# Tuning a nanobody against a DUF4258 protein

The target is a DUF4258 domain-containing protein from Chloroflexota: MSSGEADYTAAVISSHASVEMARRRVSEAAVRAVLANPGRRELVRTGRVVLTSLGEPGPSGRAYVLRVFVDADRSPMVVVTVYRSSKIGKYWSKP

The starting binder is a nanobody of 113 residues: DVQLQASGGGSVQAGGSLRLSCVASQNIDDDWLLGWYRQVPGSQRERVALIYGDAIQYAGSVEGRFTISRDNAKNSIYLQMNNLKPEDSAVYYCRAARDGYYWGQGTQVTVSS

Predicted structure:
């Protein structure tokens, strides 16, 4: 491991996150891809991060971001919720 | 229908640099999701870098060494690859997405130790 804090691949998906994924039509594979290679990592609050990535486009080719919220202070880490948005600029602010 | 032509691959020693170029047959602008991917034999094609408007994302293994850019006036996408390592050896593909997907032909990059 190059960084223990950067390895979100072992995170488990909470029941709440699973419900949100079904509602928003976000696959587990898409969430796992963000966990493996997040584009941005931001602290939401102590112990909780949001991982934001450009998603692989669907058949439409339309760009979007996928945002995955992780409680990184748990063992195992827990995906607490997810959502997707076409408003990429809103969530991909400059540093 | 957009055609993409990638070029700039070649052989280089570890620590060297290469610049890949990809030219689109039609106008591309900030509404296009543009990217570079790579594939080694026996593996799935992996995402290397994406650009959409101001949003840029790199694979962790290349961050700090590779830079994606574009020149909308030339309908071109670039990948500057610095401090190359043998594990960067692959066929590199550009992709453009907007109302469909368009892939370029691959360009081979070979990094010897």
């Amino acid at each position: 491991m190059s960084s223990g804090e950067a390895d979100y691949t072992a995170a488990v998906i909470s029941s709440h996150a699973s419900v949100e994924m079904a509602r928003r039509r976000v696959s587990e594979a898409a969430v796992r891809a963000v966990l493996a290679n997040p584009g941005r990592r931001e602290l939401v609050r102590t112990g909780r991060v949001v991982l934001t990535s450009l998603g692989e486009p669907g058949p439409s080719g339309r760009a979007y971001v996928l945002r995955v919220f992780v409680d990184a202070d748990r063992s195992p880490m827990v995906v607490v919720t997810v959502y997707r948005s076409s408003k990429i600029g809103k969530y991909w602010s400059k540093p | 229908d957009v055609q993409l032509q990638a070029s700039g691959g070649g052989s280089v020693q570890a620590g060297g640099s290469l610049r890949l170029s990809c030219v689109a047959s039609q106008n591309i602008d900030d509404d296009w999701l543009l990217g570079w991917y790579r594939q080694v034999p026996g593996s799935q094609r992996e995402r290397v870098a994406l650009i959409y408007g101001d949003a840029i994302q790199y694979a962790g293994s290349v961050e700090g060494r590779f830079t994606i850019s574009r020149d909308n006036a030339k309908n071109s996408i670039y990948l500057q690859m610095n401090n190359l390592k043998p594990e960067d050896s692959a066929v590199y593909y550009c992709r453009a997405a907007r109302d469909g997907y368009y892939w370029g032909q691959g360009t081979q990059v070979t990094v010897s130790s």

The site centres on a target loop, Gly55 to Ala63, which includes the acidic Glu56. Target Asn37, Leu54, Ile88 and Trp92 also line it. Numbering is sequential along each chain and follows no antibody scheme.

Every structure and binding outcome here is a model's informed guess, and none has been measured. Each design is compared with the reference, the best design so far.

## Design 1: p.Tyr52Ile

Problem: Determine whether predicted binding rises after p.Tyr52Ile.

Solution: No, it falls. In the binder's CDR2 loop, Tyr52 rests against target Ala63 and Ile88. With the smaller isoleucine, the model cannot place the binder reliably, so the cause is uncertain.

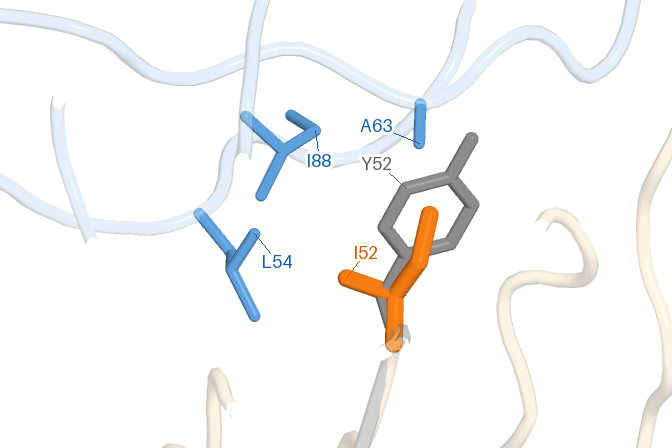
The p.Tyr52Ile replacement, old side chain gray and new orange, with target Leu54, Ala63 and Ile88 in blue. Only one of the repeated predictions is pictured each time, with dashes for its possible hydrogen bonds; the description keeps to bonds found in a majority of the models.

## Design 2: p.Ala59Val + p.Ala97Leu + p.Arg98Asn

Problem: Is this variant predicted to strengthen or weaken binding?

Solution: It is predicted to weaken it greatly. In CDR3, binder Ala97 sits against target Gly61, while binder Ala59 and Arg98 only graze the target. No dependable complex emerges, and the three effects cannot be separated.

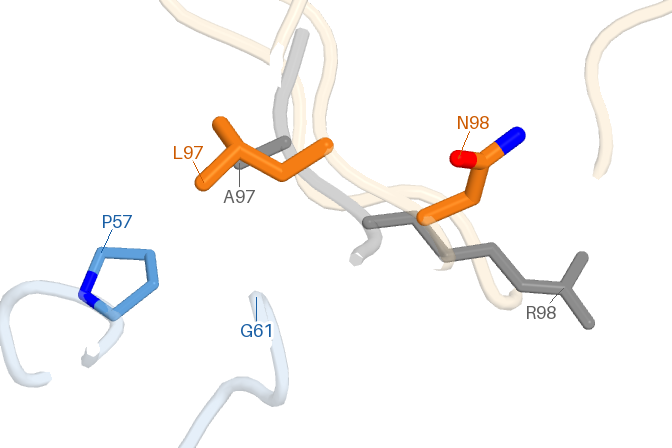
The p.Ala97Leu + p.Arg98Asn replacements beside target Pro57 and Gly61.

## Design 3: p.Ala97Arg

Problem: Can you tell whether p.Ala97Arg improves or worsens predicted binding?

Solution: It worsens it sharply. A long, charged side chain replaces the methyl group touching target Gly61, and the binder's placement becomes uncertain. There may be too little room beside the target loop.

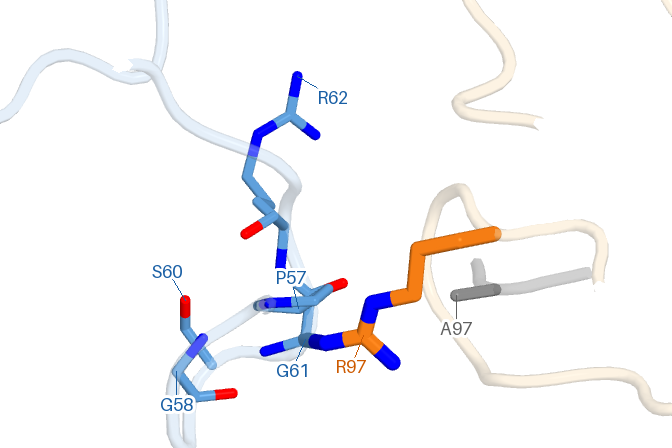
The p.Ala97Arg replacement with target Pro57, Ser60, Gly61 and Arg62.

## Design 4: p.Leu50Arg

Problem: With p.Leu50Arg, is binding tightened or loosened?

Solution: Loosened, according to the prediction. Binder Leu50 in CDR2 makes a hydrophobic contact with target Leu54. Arginine yields no reliable arrangement, plausibly because its charge is costly to bury there.

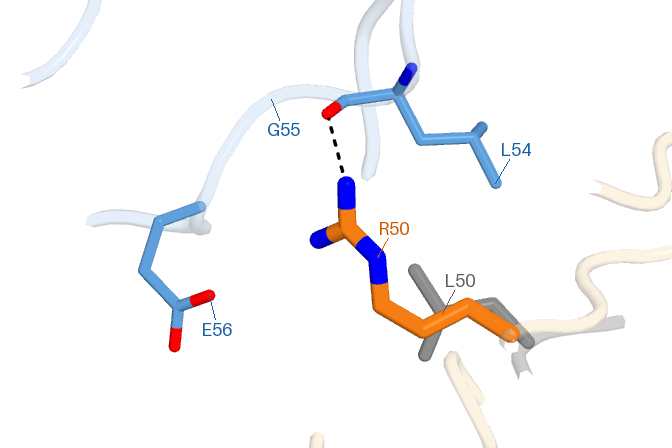
The p.Leu50Arg replacement near target Leu54, Gly55 and Glu56.

## Design 5: p.Tyr52Gln + p.Ala97Asn + p.Arg98Tyr

Problem: Would one expect this variant to bind less well than the reference?

Solution: Yes, much weaker binding is expected. Glutamine removes the ring beside target Ala63 and Ile88, asparagine adds bulk by target Gly61, and tyrosine replaces a peripheral arginine. The modelled complex is unreliable, and any of them could contribute.

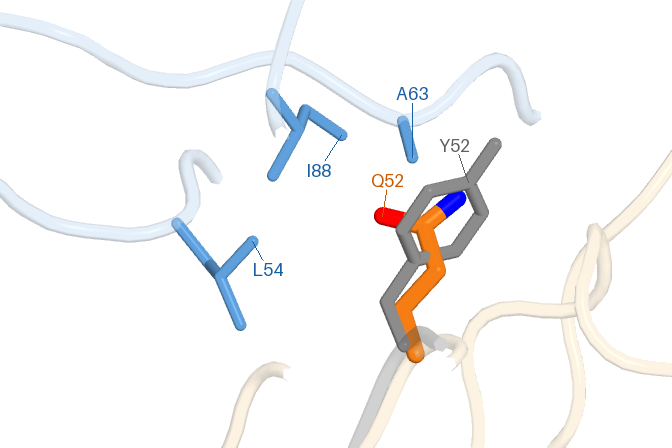
The p.Tyr52Gln replacement, overlaid on the reference pose, with target Leu54, Ala63 and Ile88.

## Design 6: p.Ala97Val

Problem: After p.Ala97Val, does the nanobody bind more or less avidly?

Solution: Far less avidly, the model predicts. Valine adds just two methyl groups beside target Gly61, yet no convincing fit remains. Together with the arginine result, this suggests a strict size limit.

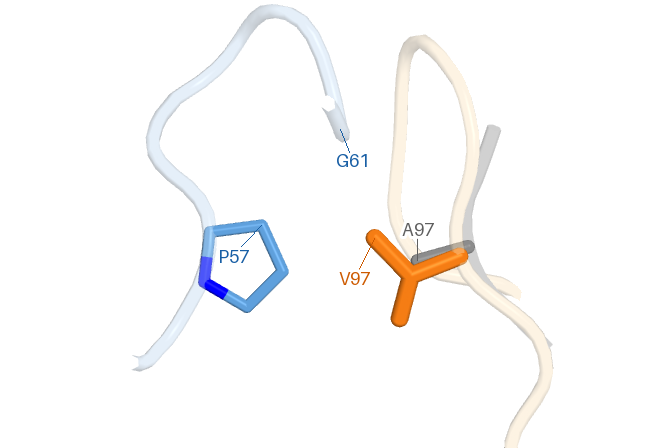
The p.Ala97Val replacement, overlaid on the reference pose, with target Pro57 and Gly61.

## Design 7: p.Tyr58Phe + p.Asp99Gln + p.Tyr101His

Problem: Determine whether predicted binding rises after these replacements.

Solution: No, it stays about flat, and the starting design remains the reference. Binder Phe58 gains a backbone hydrogen bond to target Asn37, while binder Gln99 loses one to target Ser60. In CDR3, His101 bonds to the target backbone at Gly58, Pro59 and Gly61, whereas tyrosine bonds at Pro57 and Gly58. Gains and losses may cancel.

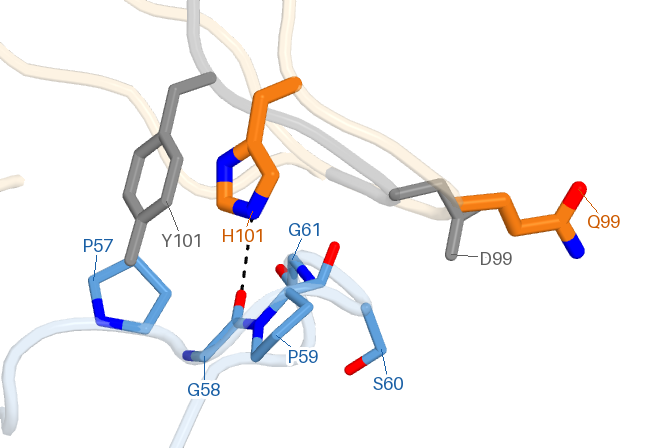
The p.Asp99Gln + p.Tyr101His replacements along target Pro57 to Gly61.

## Design 8: p.Tyr101Glu

Problem: Is p.Tyr101Glu predicted to strengthen or weaken binding?

Solution: It is predicted to weaken it. Binder Tyr101 lies against target Pro57 and Gly58 and hydrogen-bonds to their backbone. The variant has no trustworthy placement, perhaps because charged glutamate cannot donate hydrogen bonds to backbone carbonyls.

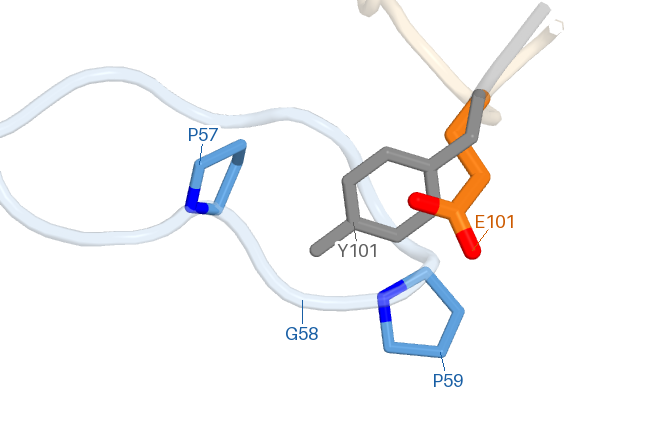
The p.Tyr101Glu replacement beside target Pro57, Gly58 and Pro59.

## Design 9: p.Tyr101Asn

Problem: Can you tell whether p.Tyr101Asn improves or worsens predicted binding?

Solution: It improves it, and this design becomes the reference. Binder Asn101 gives up the ring's packing and hydrogen-bonds to the backbone of target Gly58 and Pro59. A compact amide plausibly suits a loop rich in glycine and proline, where backbone atoms are the main polar partners.

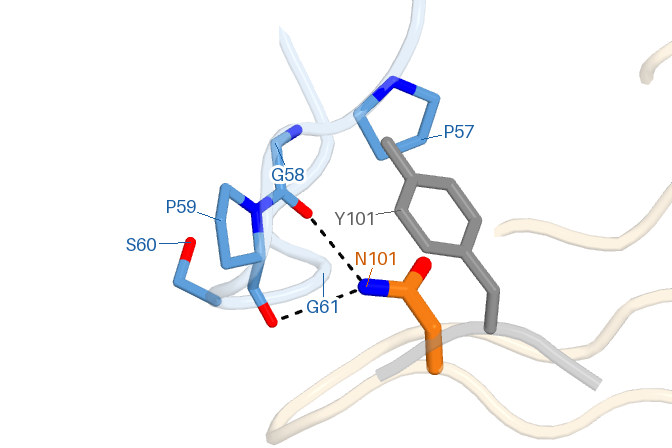
The p.Tyr101Asn replacement along target Pro57 to Gly61.

## Design 10: p.Asp54Tyr + p.Arg95Lys + p.Ala97Ser

Problem: With these replacements, is binding tightened or loosened?

Solution: Tightened, in the model, and all three carry forward. In CDR2, Tyr54 keeps aspartate's contact with target Lys94 and also reaches target Pro95. In CDR3, Lys95 preserves the salt bridge to target Glu56 but drops arginine's contacts with target Pro57, while the small Ser97 still fits against target Gly61. No single replacement can take the credit.

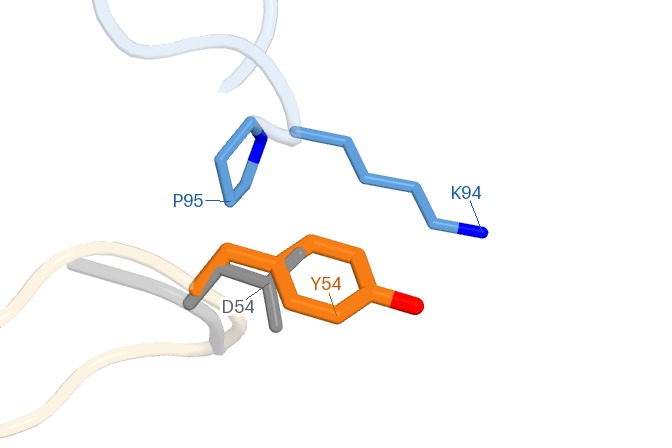
The p.Asp54Tyr replacement with target Lys94 and Pro95.

## Design 11: p.Tyr58Met

Problem: Would one expect p.Tyr58Met to bind less well than the reference?

Solution: No, comparable binding is expected, and the reference stands. Both residues hydrogen-bond to target Asn37 through their own backbone, which may explain why the side chain matters little.

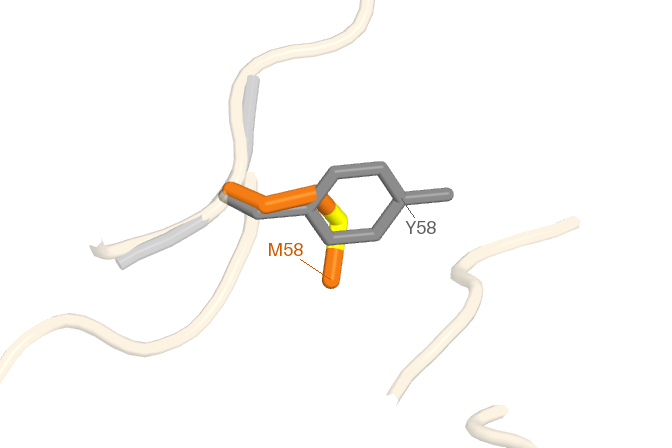
The p.Tyr58Met replacement, with no target residue close enough to draw.

## Design 12: p.Asn101Tyr

Problem: After p.Asn101Tyr, does the nanobody bind more or less avidly?

Solution: Less avidly, by prediction. The restored tyrosine touches target Pro59 but lacks asparagine's hydrogen bonds to the backbone of target Gly58 and Pro59. Those bonds appear to be worth more than ring packing.

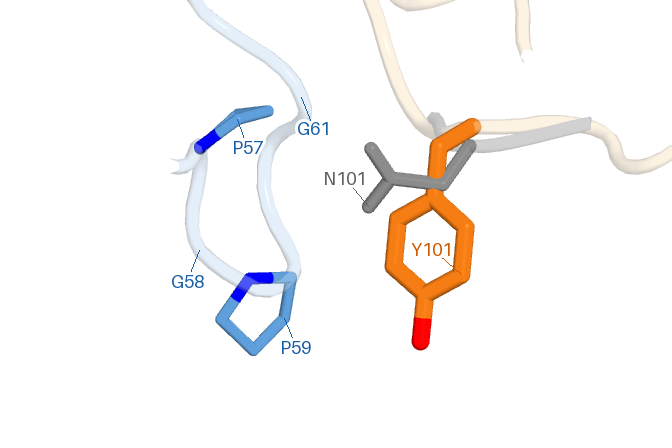
The p.Asn101Tyr replacement near target Pro57, Gly58, Pro59 and Gly61.

## Design 13: p.Tyr52Ile

Problem: Determine whether predicted binding rises after p.Tyr52Ile on the current reference.

Solution: Yes, it rises, and the replacement is kept. Binder Ile52 retains target Ile88 and trades target Ala63 for Leu54, a natural hydrophobic partner. Binder Gln57 also gains contact with target Trp92. The same replacement loses in design 1, so its value seems to depend on the replacements adopted since.

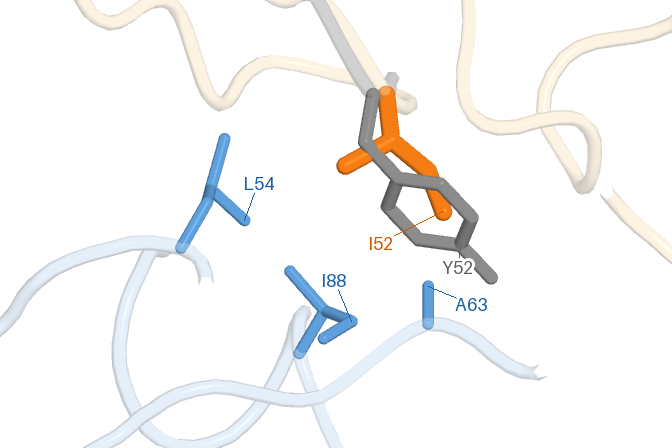
The p.Tyr52Ile replacement among target Leu54, Ala63 and Ile88.

## Design 14: p.Ala55Tyr

Problem: Is p.Ala55Tyr predicted to strengthen or weaken binding?

Solution: It is predicted to weaken it substantially. Binder Ala55 in CDR2 nestles against target Leu54 and Trp92, whereas tyrosine meets target Ile88 and Trp92. Target Asn37 also loses its hydrogen bond with binder Gln57 and gains one with binder Gly60. The large ring may force CDR2 out of its close fit.

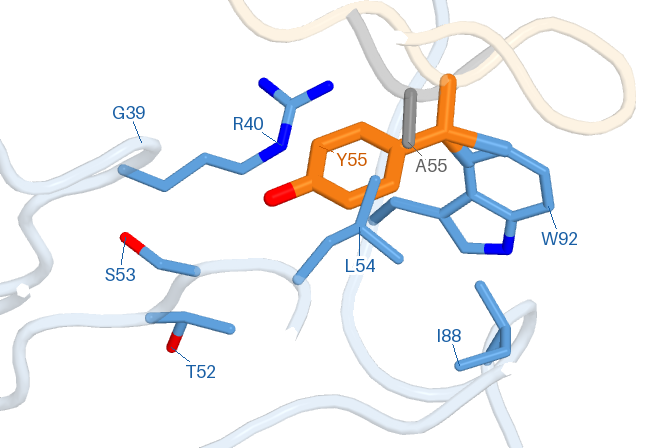
The p.Ala55Tyr replacement with target residues including Leu54, Ile88 and Trp92.

## Design 15: p.Lys95Met

Problem: Can you tell whether p.Lys95Met improves or worsens predicted binding?

Solution: It worsens it. The salt bridge to target Glu56 disappears, as does a backbone hydrogen bond between binder Arg98 and target Gly61. Methionine is similar to lysine in size, so the missing charge is the likely cause.

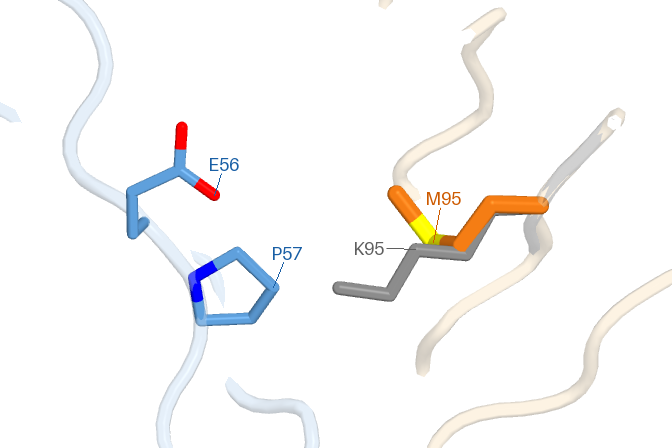
The p.Lys95Met replacement beside target Glu56 and Pro57.

## Design 16: p.Leu33Ile

Problem: With p.Leu33Ile, is binding tightened or loosened?

Solution: Greatly loosened, in the prediction. In CDR1, Ile33 keeps leucine's contacts with target Pro57 and Ala63 and adds target Arg62. CDR2 gains some packing too, but binder Arg98 loses its backbone bond to target Gly61. These contacts do not readily explain so large a drop.

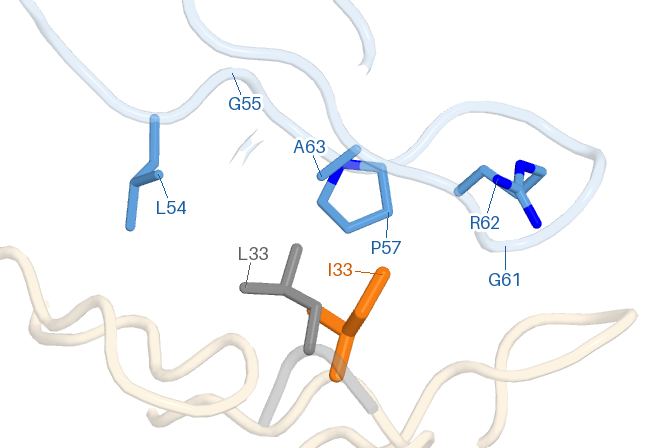
The p.Leu33Ile replacement with target residues including Pro57, Arg62 and Ala63.

## Design 17: p.Ala59Leu

Problem: Would one expect p.Ala59Leu to bind less well than the reference?

Solution: No, similar binding is expected, and alanine stays. Either side chain only brushes target Asn37. Neighbouring binder Gly60 gains a backbone hydrogen bond to that residue without evident benefit.

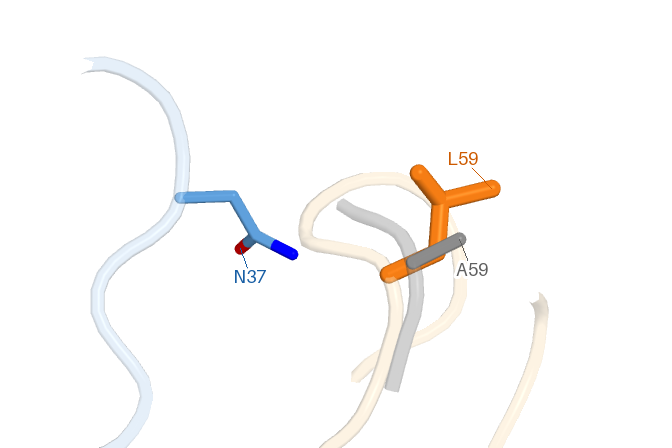
The p.Ala59Leu replacement near target Asn37.

## Design 18: p.Lys95Asn + p.Ser97Asn + p.Arg98Met

Problem: After these replacements, does the nanobody bind more or less avidly?

Solution: Much less avidly, the model predicts, and no reliable complex forms. The variant removes a charge paired with target Glu56, enlarges the side chain against target Gly61, and changes the residue whose backbone bonds to that glycine. The first two echo earlier losses, though neither is isolated here.

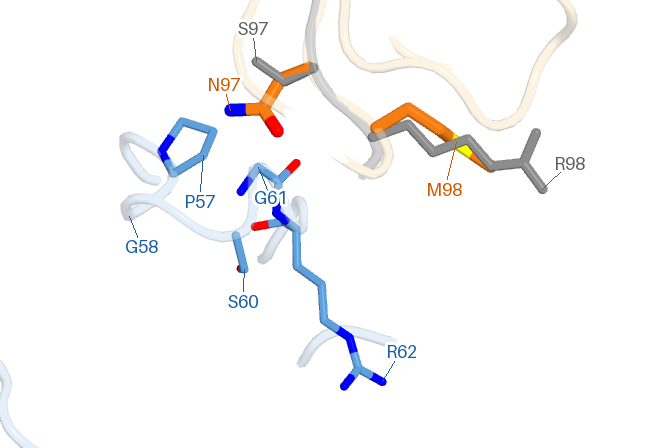
The p.Ser97Asn + p.Arg98Met replacements, overlaid on the reference pose, near target Pro57, Ser60 and Gly61.

## Design 19: p.Tyr54Glu + p.Ser97Trp + p.Arg98Leu

Problem: Determine whether predicted binding rises after these replacements.

Solution: No, it falls steeply. Binder Glu54 loses tyrosine's contact with target Lys94, despite their opposite charges. Binder Trp97 touches target Pro57 and Gly61, but binder positions 98, 100 and 101 all lose hydrogen bonds to the target loop. Tryptophan may wedge the loops apart, although the other replacements could contribute.

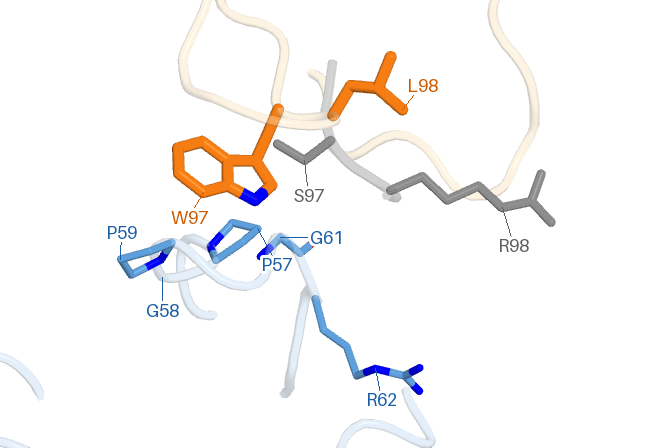
The p.Ser97Trp + p.Arg98Leu replacements near target Pro57, Gly58 and Gly61.

## The final design

Design 13 is the best overall, with far better predicted binding than the start. It carries p.Tyr52Ile + p.Asp54Tyr + p.Arg95Lys + p.Ala97Ser + p.Tyr101Asn, and its interface is modelled with confidence.

Its sequence is: DVQLQASGGGSVQAGGSLRLSCVASQNIDDDWLLGWYRQVPGSQRERVALIIGYAIQYAGSVEGRFTISRDNAKNSIYLQMNNLKPEDSAVYYCKASRDGNYWGQGTQVTVSS

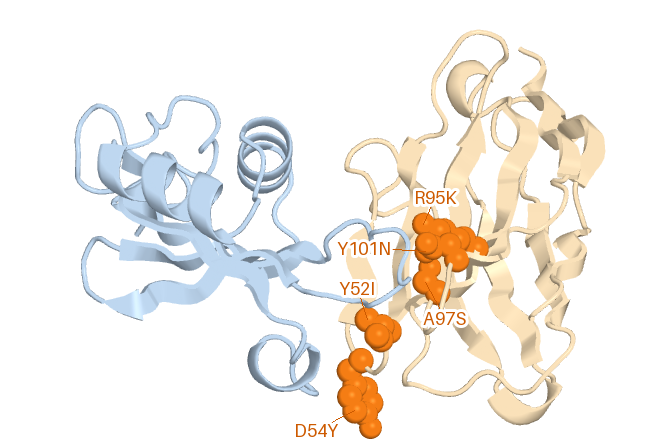
The final complex, with the target pale blue, the binder pale orange and side chains that differ from the start as orange spheres.

## What this target wants from a binder

Along the target loop, the predictions favor a close-fitting CDR3 that hydrogen-bonds to backbone. Binder position 101 does better with asparagine than with tyrosine or glutamate. Position 97 suits alanine or serine, and every design with something larger there fares far worse.

Opposite target Glu56, they favor a positive charge at binder position 95. The binder's framework residues Tyr37 and Arg47 also engage this glutamate, and binder Gln57 bonds to target Asn37, Ser53 and Leu54, though no design tests these three positions.

Around target Leu54, Ile88 and Trp92, the predictions favor fitted nonpolar side chains: binder Leu50, the small Ala55 and, once the other retained replacements are present, Ile52. Binder Tyr54 rests on target Lys94, but its own contribution is unresolved. Against target Pro57 and Ala63, binder position 33 strongly prefers leucine to isoleucine, while positions 58 and 59 look tolerant.

The changes to avoid, by these predictions, are bulk at binder positions 55 and 97, arginine at 50, isoleucine at 33, an acid at 101 and loss of the charge at 95.